# Reading a Nanobody Interface One Substitution at a Time

The target is a bacterial SH3 domain-containing protein: MLKRPKNDRSTWSVNRGDKAMDKGRVKSDTGLNLRDKPNGHVIGVLRHNEEVELLDEVSFFRVRNRAGEIGYVHGDYLEQLPAGTGTSAAGTWSPHFEPVTYANARFVGEKIRVDRDFTPELDKIAGFAEQTDLQIWVTSSIRQLNNQVNGAIVKPAAKSCHHIGHAIDMNLLYRNELYNSKKLRKSHHPKLPGPLLDFIQLLRKDATLRWGGDFTTEDPVHIDDNLYNRDTVLYQAKLDNRVNRLNA

The starting binder is a nanobody, numbered sequentially along its chain: QVQLQESGGGLVQAGGSLRLSCTASGRTSGLFSMGWFRQAPGKEREFVATVLWFLDNPDYADSVKGRFTISRDNAKNTVYLQMNSLKPEDTAVYYCAALVLTADDPDDTERYWGQGTQVTVSS

Structure prediction before any mutation:
């Protein structure tokens, strides 16, 4: 749940005028445009290191629309939907980490847990498996967070989509033969049956999914949605939410 | 170090049925899957059916779906192939295959083959 600064701030009281004034400093080396309103016309330029008096706080959310365009909207005109509104037709994603159990006929073995917002990507992966007559055996999904400082779970230093339930490690089954990390490495591809190569190519061609076999350190069982690069703010929000829940 | 013993092959008229059996012996404690392949004269060995040993998960080649049924008896280390509505094109040597988890890498398997049993379907 993201709290909006909507309490007394939108109706500023006399106390606003009495309190010590906060100040800001321009960090930009090339200056900062002063605008007449959010996303408004430029009315001046503030210089690097120029100090300003902070009068009001106006919050914006960074958002992605259905066409994939990223921009900013004023938070006062946005209703945050409740956590756990899942795979409805709206398909909206959330700054919260919402683990759910996922099952599909193409995923064999135990049901897996992933963030709710990753389930459409798992449906896509299942579709690729159906096209190629494969089954998927997931060996890892949500990574446990164990590092503690003063008894509290802390965020890992390294980024990983496993930390927010946006990745799986998997073996492939083709005619009940196991294709593990060693057999899925690119050096072994000349020996793979065609359906496995086709599945890997479907992953590589997808606009969102990423196959770990193309990583600098090859990880050919890994599939993720690259959220920490595609939308660092959203990645961090989900991770913060997860860590806060673990420490609650 | 797994031996596979097949039985049940023979001659049958088109439309008939046969039941193949394959029993695994030796170091069977790592069985992963068992199944059947076949090889007709002048053709490459082709997949017919398999089942996972730890999960009831049969898989079939398209050419045999609905006619063949694979089953297993874990207590006897035996897999069966019930072949119904046989056609002349099913004529082949049928080979039992087993995949066994290796001792060095529990995510890896070794494949073992039987010697094969002839199935001949006459018109």
């Amino acid at each position: 749940m993201l709290k909006r600064p909507k309490n007394d701030r939108s109706t500023w009281s006399v106390n606003r005028g009495d309190k010590a004034m906060d100040k800001g400093r321009v960090k930009s080396d090339t200056g900062l445009n002063l605008r007449d309103k959010p996303n408004g016309h430029v009315i001046g330029v503030l210089r690097h290191n120029e100090e300003v008096e902070l009068l009001d706080e106006v919050s914006f959310f960074r958002v992605r629309n259905r066409a994939g365009e990223i921009g900013y909207v004023h938070g006062d005109y946005l209703e945050q939907l409740p956590a756990g509104t899942g795979t409805s037709a709206a398909g909206t994603w959330s700054p919260h980490f919402e683990p759910v159990t996922y099952a599909n006929a193409r995923f064999v073995g135990e049901k897996i847990r992933v963030d709710r917002d990753f389930t459409p990507e798992l449906d896509k992966i299942a579709g690729f498996a159906e096209q190629t007559d494969l089954q998927i055996w997931v060996t890892s999904s949500i990574r446990q967070l164990n590092n503690q400082v003063n008894g509290a779970i802390v965020k890992p230093a390294a980024k990983s989509c496993h930390h927010i339930g946006h990745a799986i490690d998997m073996n492939l089954l083709y005619r009940n033969e196991l294709y593990n990390s060693k057999k899925l490495r690119k050096s072994h591809h000349p020996k793979l049956p065609g359906p496995l190569l086709d599945f890997i190519q479907l992953l590589r061609k997808d606009a969102t999914l990423r196959w770990g076999g193309d990583f600098t350190t090859e990880d050919p069982v890994h599939i993720d949605d690259n959220l920490y690069n595609r939308d660092t703010v959203l990645y961090q929000a989900k991770l913060d939410n997860r860590v806060n829940r673990l420490n609650a | 170090q797994v031996q596979l013993q097949e039985s049940g092959g023979g001659l049958v008229q088109a439309g008939g049925s046969l039941r193949l059996s394959c029993t695994a012996s030796g170091r069977t404690s790592g069985l992963f899957s068992m199944g059947w392949f076949r090889q007709a004269p002048g053709k490459e060995r082709e997949f017919v059916a398999t089942v996972l040993w730890f999960l009831d998960n049969p898989d079939y080649a398209d050419s045999v779906k609905g006619r063949f049924t694979i089953s297993r008896d874990n207590a006897k280390n035996t897999v069966y192939l019930q072949m119904n509505s046989l056609k002349p094109e099913d004529t082949a040597v049928y080979y039992c295959a087993a995949l066994v988890l290796t001792a060095d890498d529990p995510d890896d398997t070794e494949r073992y083959w039987g010697q094969g049993t002839q199935v001949t379907v006459s018109s």

Structures and effects alike were computed, not measured: each effect came from comparing how favorable a structure prediction model judged the interfaces to be.

## F32Y and N57T

The first candidate combined F32Y in CDR1 with N57T in CDR2, and was predicted to weaken binding severely, so the starting design remained the working design. Phe32 had packed against the target's Trp137, Leu173 and Leu178. Asn57 had hydrogen-bonded to the target's Gln135 and Asn176 through its side chain, and to Asn176 through its backbone as well. The model settled on no reliable placement for the double variant, so its new contacts cannot be read, nor can the harm be assigned to either substitution.

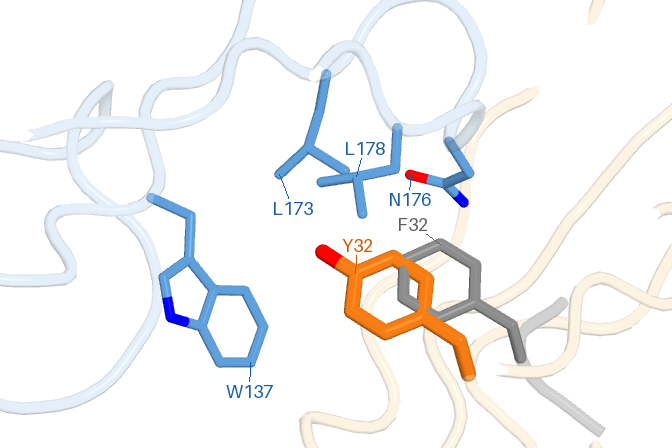
F32Y in close-up, with the old side chain in gray, the new one in orange and the target's Trp137, Leu173, Asn176 and Leu178 in blue. The close-ups each come from a single predicted structure, whose polar contacts are dashed; the text counts only contacts that most of the models share.

## S33D, V51M and D108F

This candidate joined S33D in CDR1, V51M in CDR2 and D108F in CDR3. The combination was predicted to be very harmful and was set aside. Ser33's side chain had hydrogen-bonded to the backbone of the target's Asn176, Val51 had only grazed that residue, and Asp108 had formed a salt bridge with the target's Lys183. Again no trustworthy arrangement emerged. One likely contributor is D108F, since phenylalanine has no charge to pair with a lysine, but the three changes were not separated.

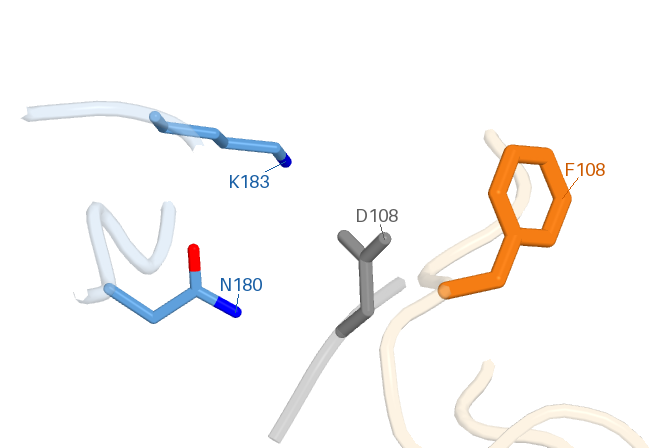
D108F laid onto the earlier design's pose, near the target's Asn180 and Lys183.

## L55Y

L55Y, a single substitution in CDR2, was predicted to weaken binding, and the working design did not change. Leu55 had made only slight contact with the target's Gly109, whereas Tyr55 packed against both Gly109 and Trp137. Other contacts moved too. Thr50 lost its backbone hydrogen bond to the target's Asn176, Ser33 bonded to that residue's side chain instead of its backbone, and Leu52 left it for Val108. The local gain may have been outweighed by this disruption around Asn176.

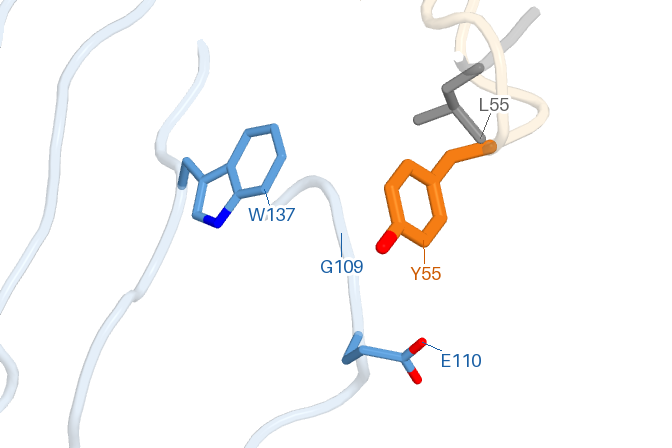
L55Y beside the target's Gly109, Glu110 and Trp137.

## T50Q and N57S

Two CDR2 substitutions, T50Q and N57S, made up this candidate. Together they were predicted to be severely harmful, and neither was kept. Thr50 had packed on the target's Asn176 and hydrogen-bonded to it through both side chain and backbone, while Asn57 had bonded to Gln135 and Asn176. Both substitutions therefore altered the grip on Asn176. With no dependable pose for the variant, the contacts cannot show which change mattered more.

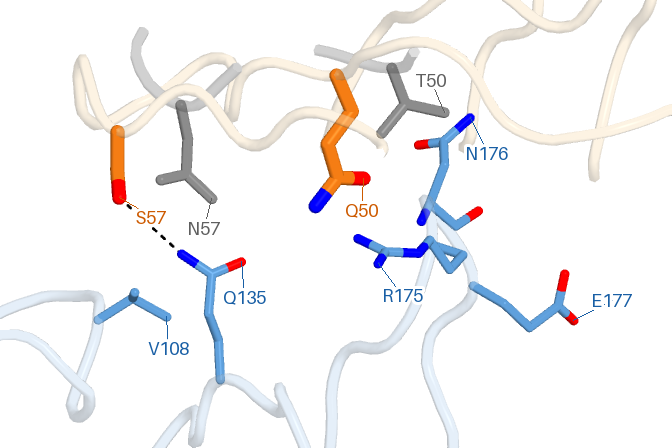
T50Q and N57S near the target's Val108, Gln135, Arg175, Asn176 and Glu177.

## L55I, D59N and D108N

The next candidate carried L55I and D59N in CDR2 and D108N in CDR3. It was predicted to bind more weakly, leaving the working design in place. Ile55 packed on the target's Val108 and Gly109. D59N removed a negative charge that had sat near the target's Asp133, yet any relief did not rescue the combination. Asn108 lost the salt bridge to Lys183 and found no lasting partner, as expected for a neutral side chain. The whole pose also shifted, with the same losses around Asn176 seen for L55Y, so no single cause stands out.

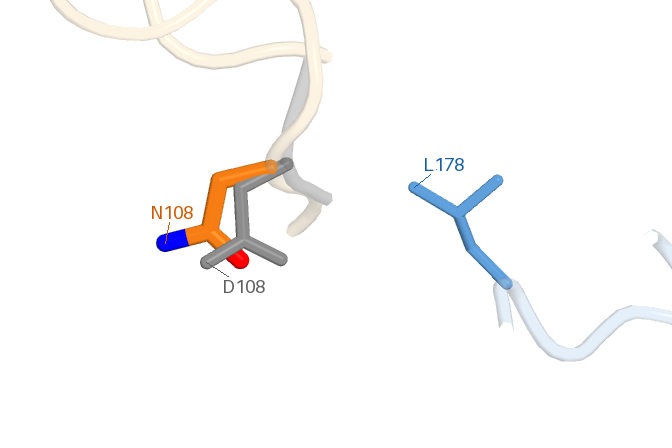
D108N, with the old binder laid onto the new pose, near the target's Leu178.

## F32W

F32W in CDR1 was predicted to strengthen binding, and it was carried into the working design. Trp32 kept the packing on the target's Leu173 and Leu178, gave up that on Trp137, and gained a side-chain hydrogen bond to the backbone of Asn176. A plausible reason is that tryptophan is both aromatic and able to hydrogen-bond, while phenylalanine's side chain offers no such bond. The exchange had a cost: Ser33 and the backbone of Thr50 each lost a hydrogen bond to Asn176.

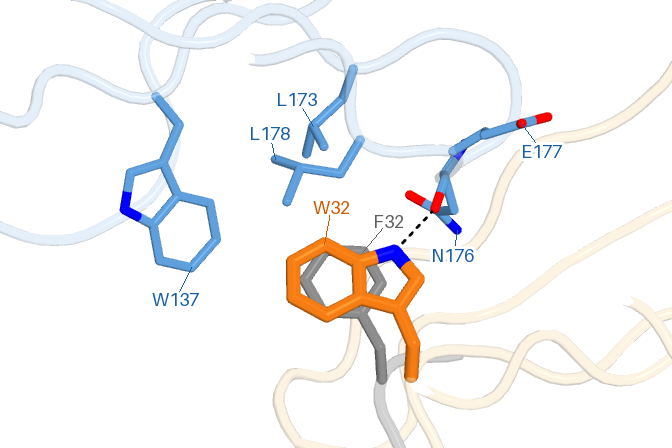
F32W near the target's Trp137, Leu173, Asn176, Glu177 and Leu178.

## W32K, N57D and D59E

Here W32K in CDR1 was joined by N57D and D59E in CDR2, and the set was predicted to be extremely harmful. The working design kept Trp32, Asn57 and Asp59. Lysine would put a flexible, charged chain where an aromatic ring had packed on the target's Leu173 and Leu178, a poor match for a greasy surface. That is only an inference, because no reliable pose formed and Asn57, with its bonds to Gln135 and Asn176, changed at the same time.

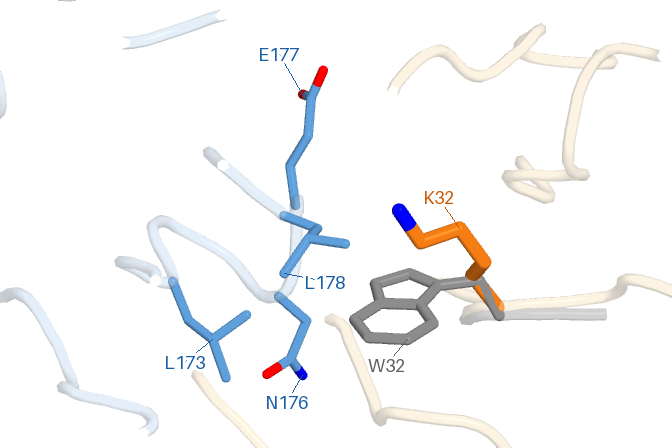
W32K laid onto the earlier design's pose, near the target's Leu173, Asn176, Glu177 and Leu178.

## L99F and D107G

L99F and D107G, both in CDR3, were predicted to be helpful together, and both entered the working design. Phe99 still packed on the target's Glu177, as Leu99 had. Gly107 lost its predecessor's side-chain packing on Asn180 but kept the backbone hydrogen bond to it, which needs no side chain. The clearest gains lay elsewhere: Ser33 regained its bond to the backbone of Asn176, and Thr50's side chain bonded to the backbone of Arg175. Asp105 lost a salt bridge with Lys182. The contacts do not reveal which substitution brought the benefit.

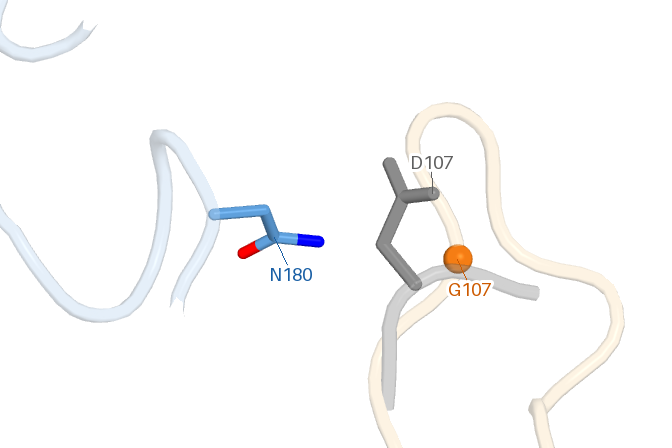
D107G beside the target's Asn180.

## N57T

Tested alone, N57T was predicted to weaken binding drastically, and Asn57 stayed. Thr57 kept the backbone hydrogen bond to the target's Asn176 but lost the side-chain bonds to Gln135 and Asn176. Threonine is shorter and lacks the amide group, which probably explains that loss. New packing by Trp32 on Trp137, and by Leu55 on Val108 and Gly109, did not compensate. This result also means that the first candidate's failure says little about F32Y.

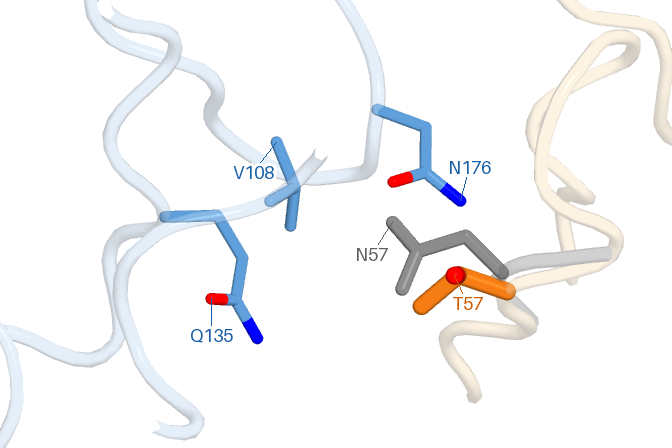
N57T near the target's Val108, Gln135 and Asn176.

## L55Y in the newer background

L55Y returned, now alongside Trp32, Phe99 and Gly107. This time it was predicted to be essentially harmless, neither better nor worse, and it was not adopted. Leu55 had lightly touched the target's Gly109 and Trp137; Tyr55 lightly touched Val108 and Gly109. One weak set of contacts replaced another, which fits the flat outcome.

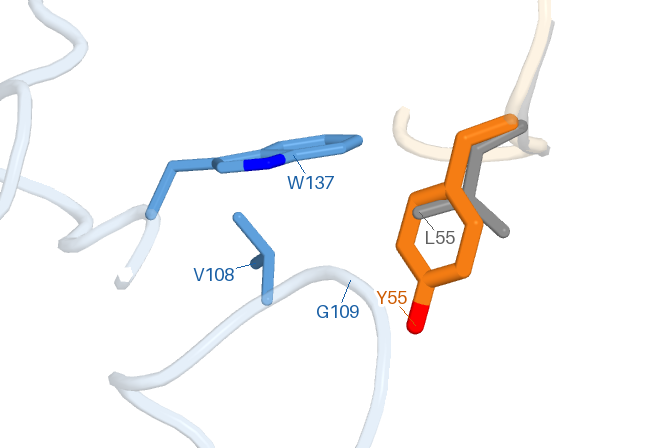
L55Y near the target's Val108, Gly109 and Trp137.

## L52I, L55Y and P58Y

Three CDR2 substitutions, L52I, L55Y and P58Y, were predicted to strengthen binding as a group, and all three were carried forward. Tyr55 now packed firmly on the target's Val108, Gly109 and Trp137, and its side chain hydrogen-bonded to the backbone of Gly109. Ile52 kept Leu52's packing on Asn176 but not on Leu173, and Tyr58 merely brushed Asn176, as Pro58 had. Since L55Y alone had made no real difference in this background, the gain seems to depend on its companions, perhaps because they let Tyr55 settle.

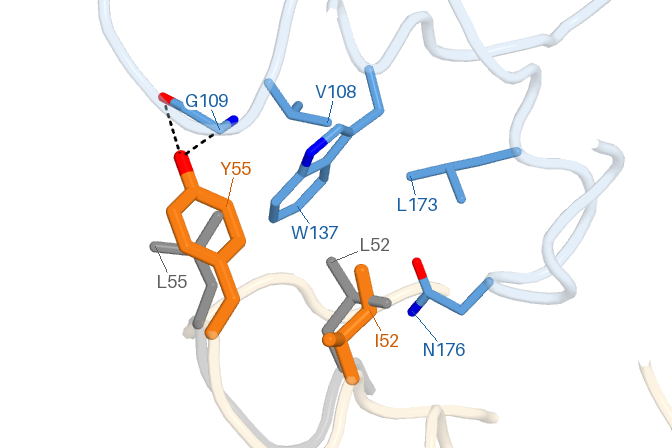
L52I and L55Y near the target's Val108, Gly109, Trp137, Leu173 and Asn176.

## Y55T, Y58M and P106D

Y55T and Y58M in CDR2 came with P106D in CDR3. The trio was predicted to be very harmful, so the working design was unchanged. Thr55 kept no lasting contact with the target, and Met58 still only brushed Asn176. Asp106 did gain a salt bridge with Lys182, but its backbone hydrogen bond moved from Lys182 to Asn180, and Asp104 lost its own salt bridge with Lys182. Losing the aromatic contacts of Tyr55 probably contributed, though the trio was not taken apart.

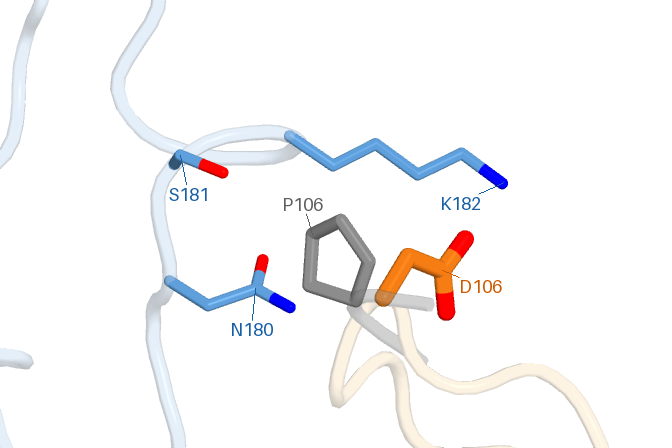
P106D near the target's Asn180, Ser181 and Lys182.

## Y58E, D59H and G107N

This candidate paired Y58E and D59H in CDR2 with G107N in CDR3, and was predicted to weaken binding. None was kept. Glu58 touched Asn176 as lightly as Tyr58 had, and His59 still packed on Arg175. Asn107 gave up the backbone bond to the target's Asn180, packed on Ser181 and formed a backbone-to-backbone bond with Lys182. Nearby, Asp105 gained a salt bridge with Lys182 while Asp104 lost one. With losses and gains so mixed, the contacts do not explain the result clearly.

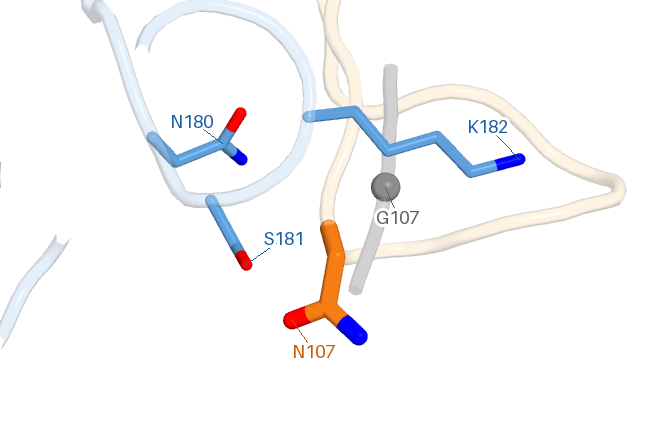
G107N near the target's Asn180, Ser181 and Lys182.

## S33Q and Y55M

S33Q in CDR1 and Y55M in CDR2 were predicted to be severely harmful together, and the working design stood. Ser33 had bonded to the backbone of the target's Asn176 and packed on it; Tyr55 had held Val108, Gly109 and Trp137. Methionine is neither aromatic nor able to replace tyrosine's hydrogen bond, a possible part of the problem. No dependable pose was available to test that idea.

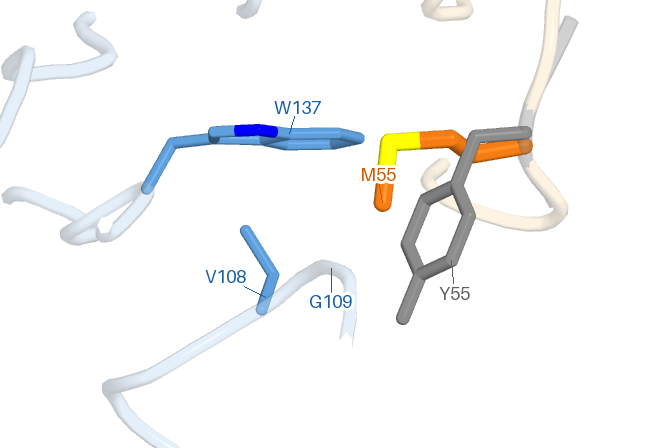
Y55M laid onto the earlier design's pose, near the target's Val108, Gly109 and Trp137.

## The final design

The best design overall carried F32W, L52I, L55Y, P58Y, L99F and D107G, and was predicted to bind far more strongly than the start.

Final nanobody: QVQLQESGGGLVQAGGSLRLSCTASGRTSGLWSMGWFRQAPGKEREFVATVIWFYDNYDYADSVKGRFTISRDNAKNTVYLQMNSLKPEDTAVYYCAAFVLTADDPGDTERYWGQGTQVTVSS

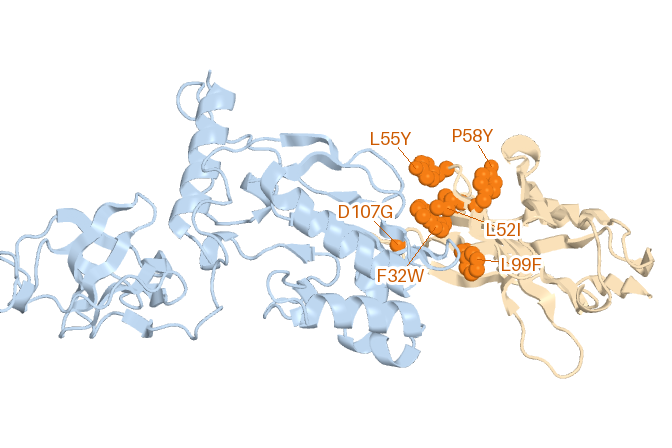
The whole final complex, with the target in pale blue, the binder in pale orange and the side chains that differ from the start as orange spheres.

## What this target wants from a binder

The predictions favor a polar centre gripping the target's Asn176. Asparagine at position 57 is the best-supported choice: N57T was strongly harmful alone, and serine and aspartate appeared only in failed combinations. Serine at 33 and threonine at 50 also serve this centre, though their replacements were never tested singly.

Around it, aromatic side chains suit the hydrophobic patches. Tryptophan at 32 is favored over phenylalanine beside Leu173 and Leu178. Tyrosine at 55 can reach Val108, Gly109 and Trp137, but its value depended on its surroundings, so it is best considered together with isoleucine at 52 and tyrosine at 58.

In CDR3, acidic residues suit the target's Lys182 and Lys183, with Asp104 and Asp108 making salt bridges in the final model. More acid is not automatically better, as the combination containing P106D suggests. Phenylalanine at 99 and glycine at 107 are favored as a pair, their separate shares unknown.

The predictions advise against shortening Asn57. They also give reason for caution, short of proof, about placing a charge at 32, neutralizing Asp108 or replacing Tyr55 with a non-aromatic residue.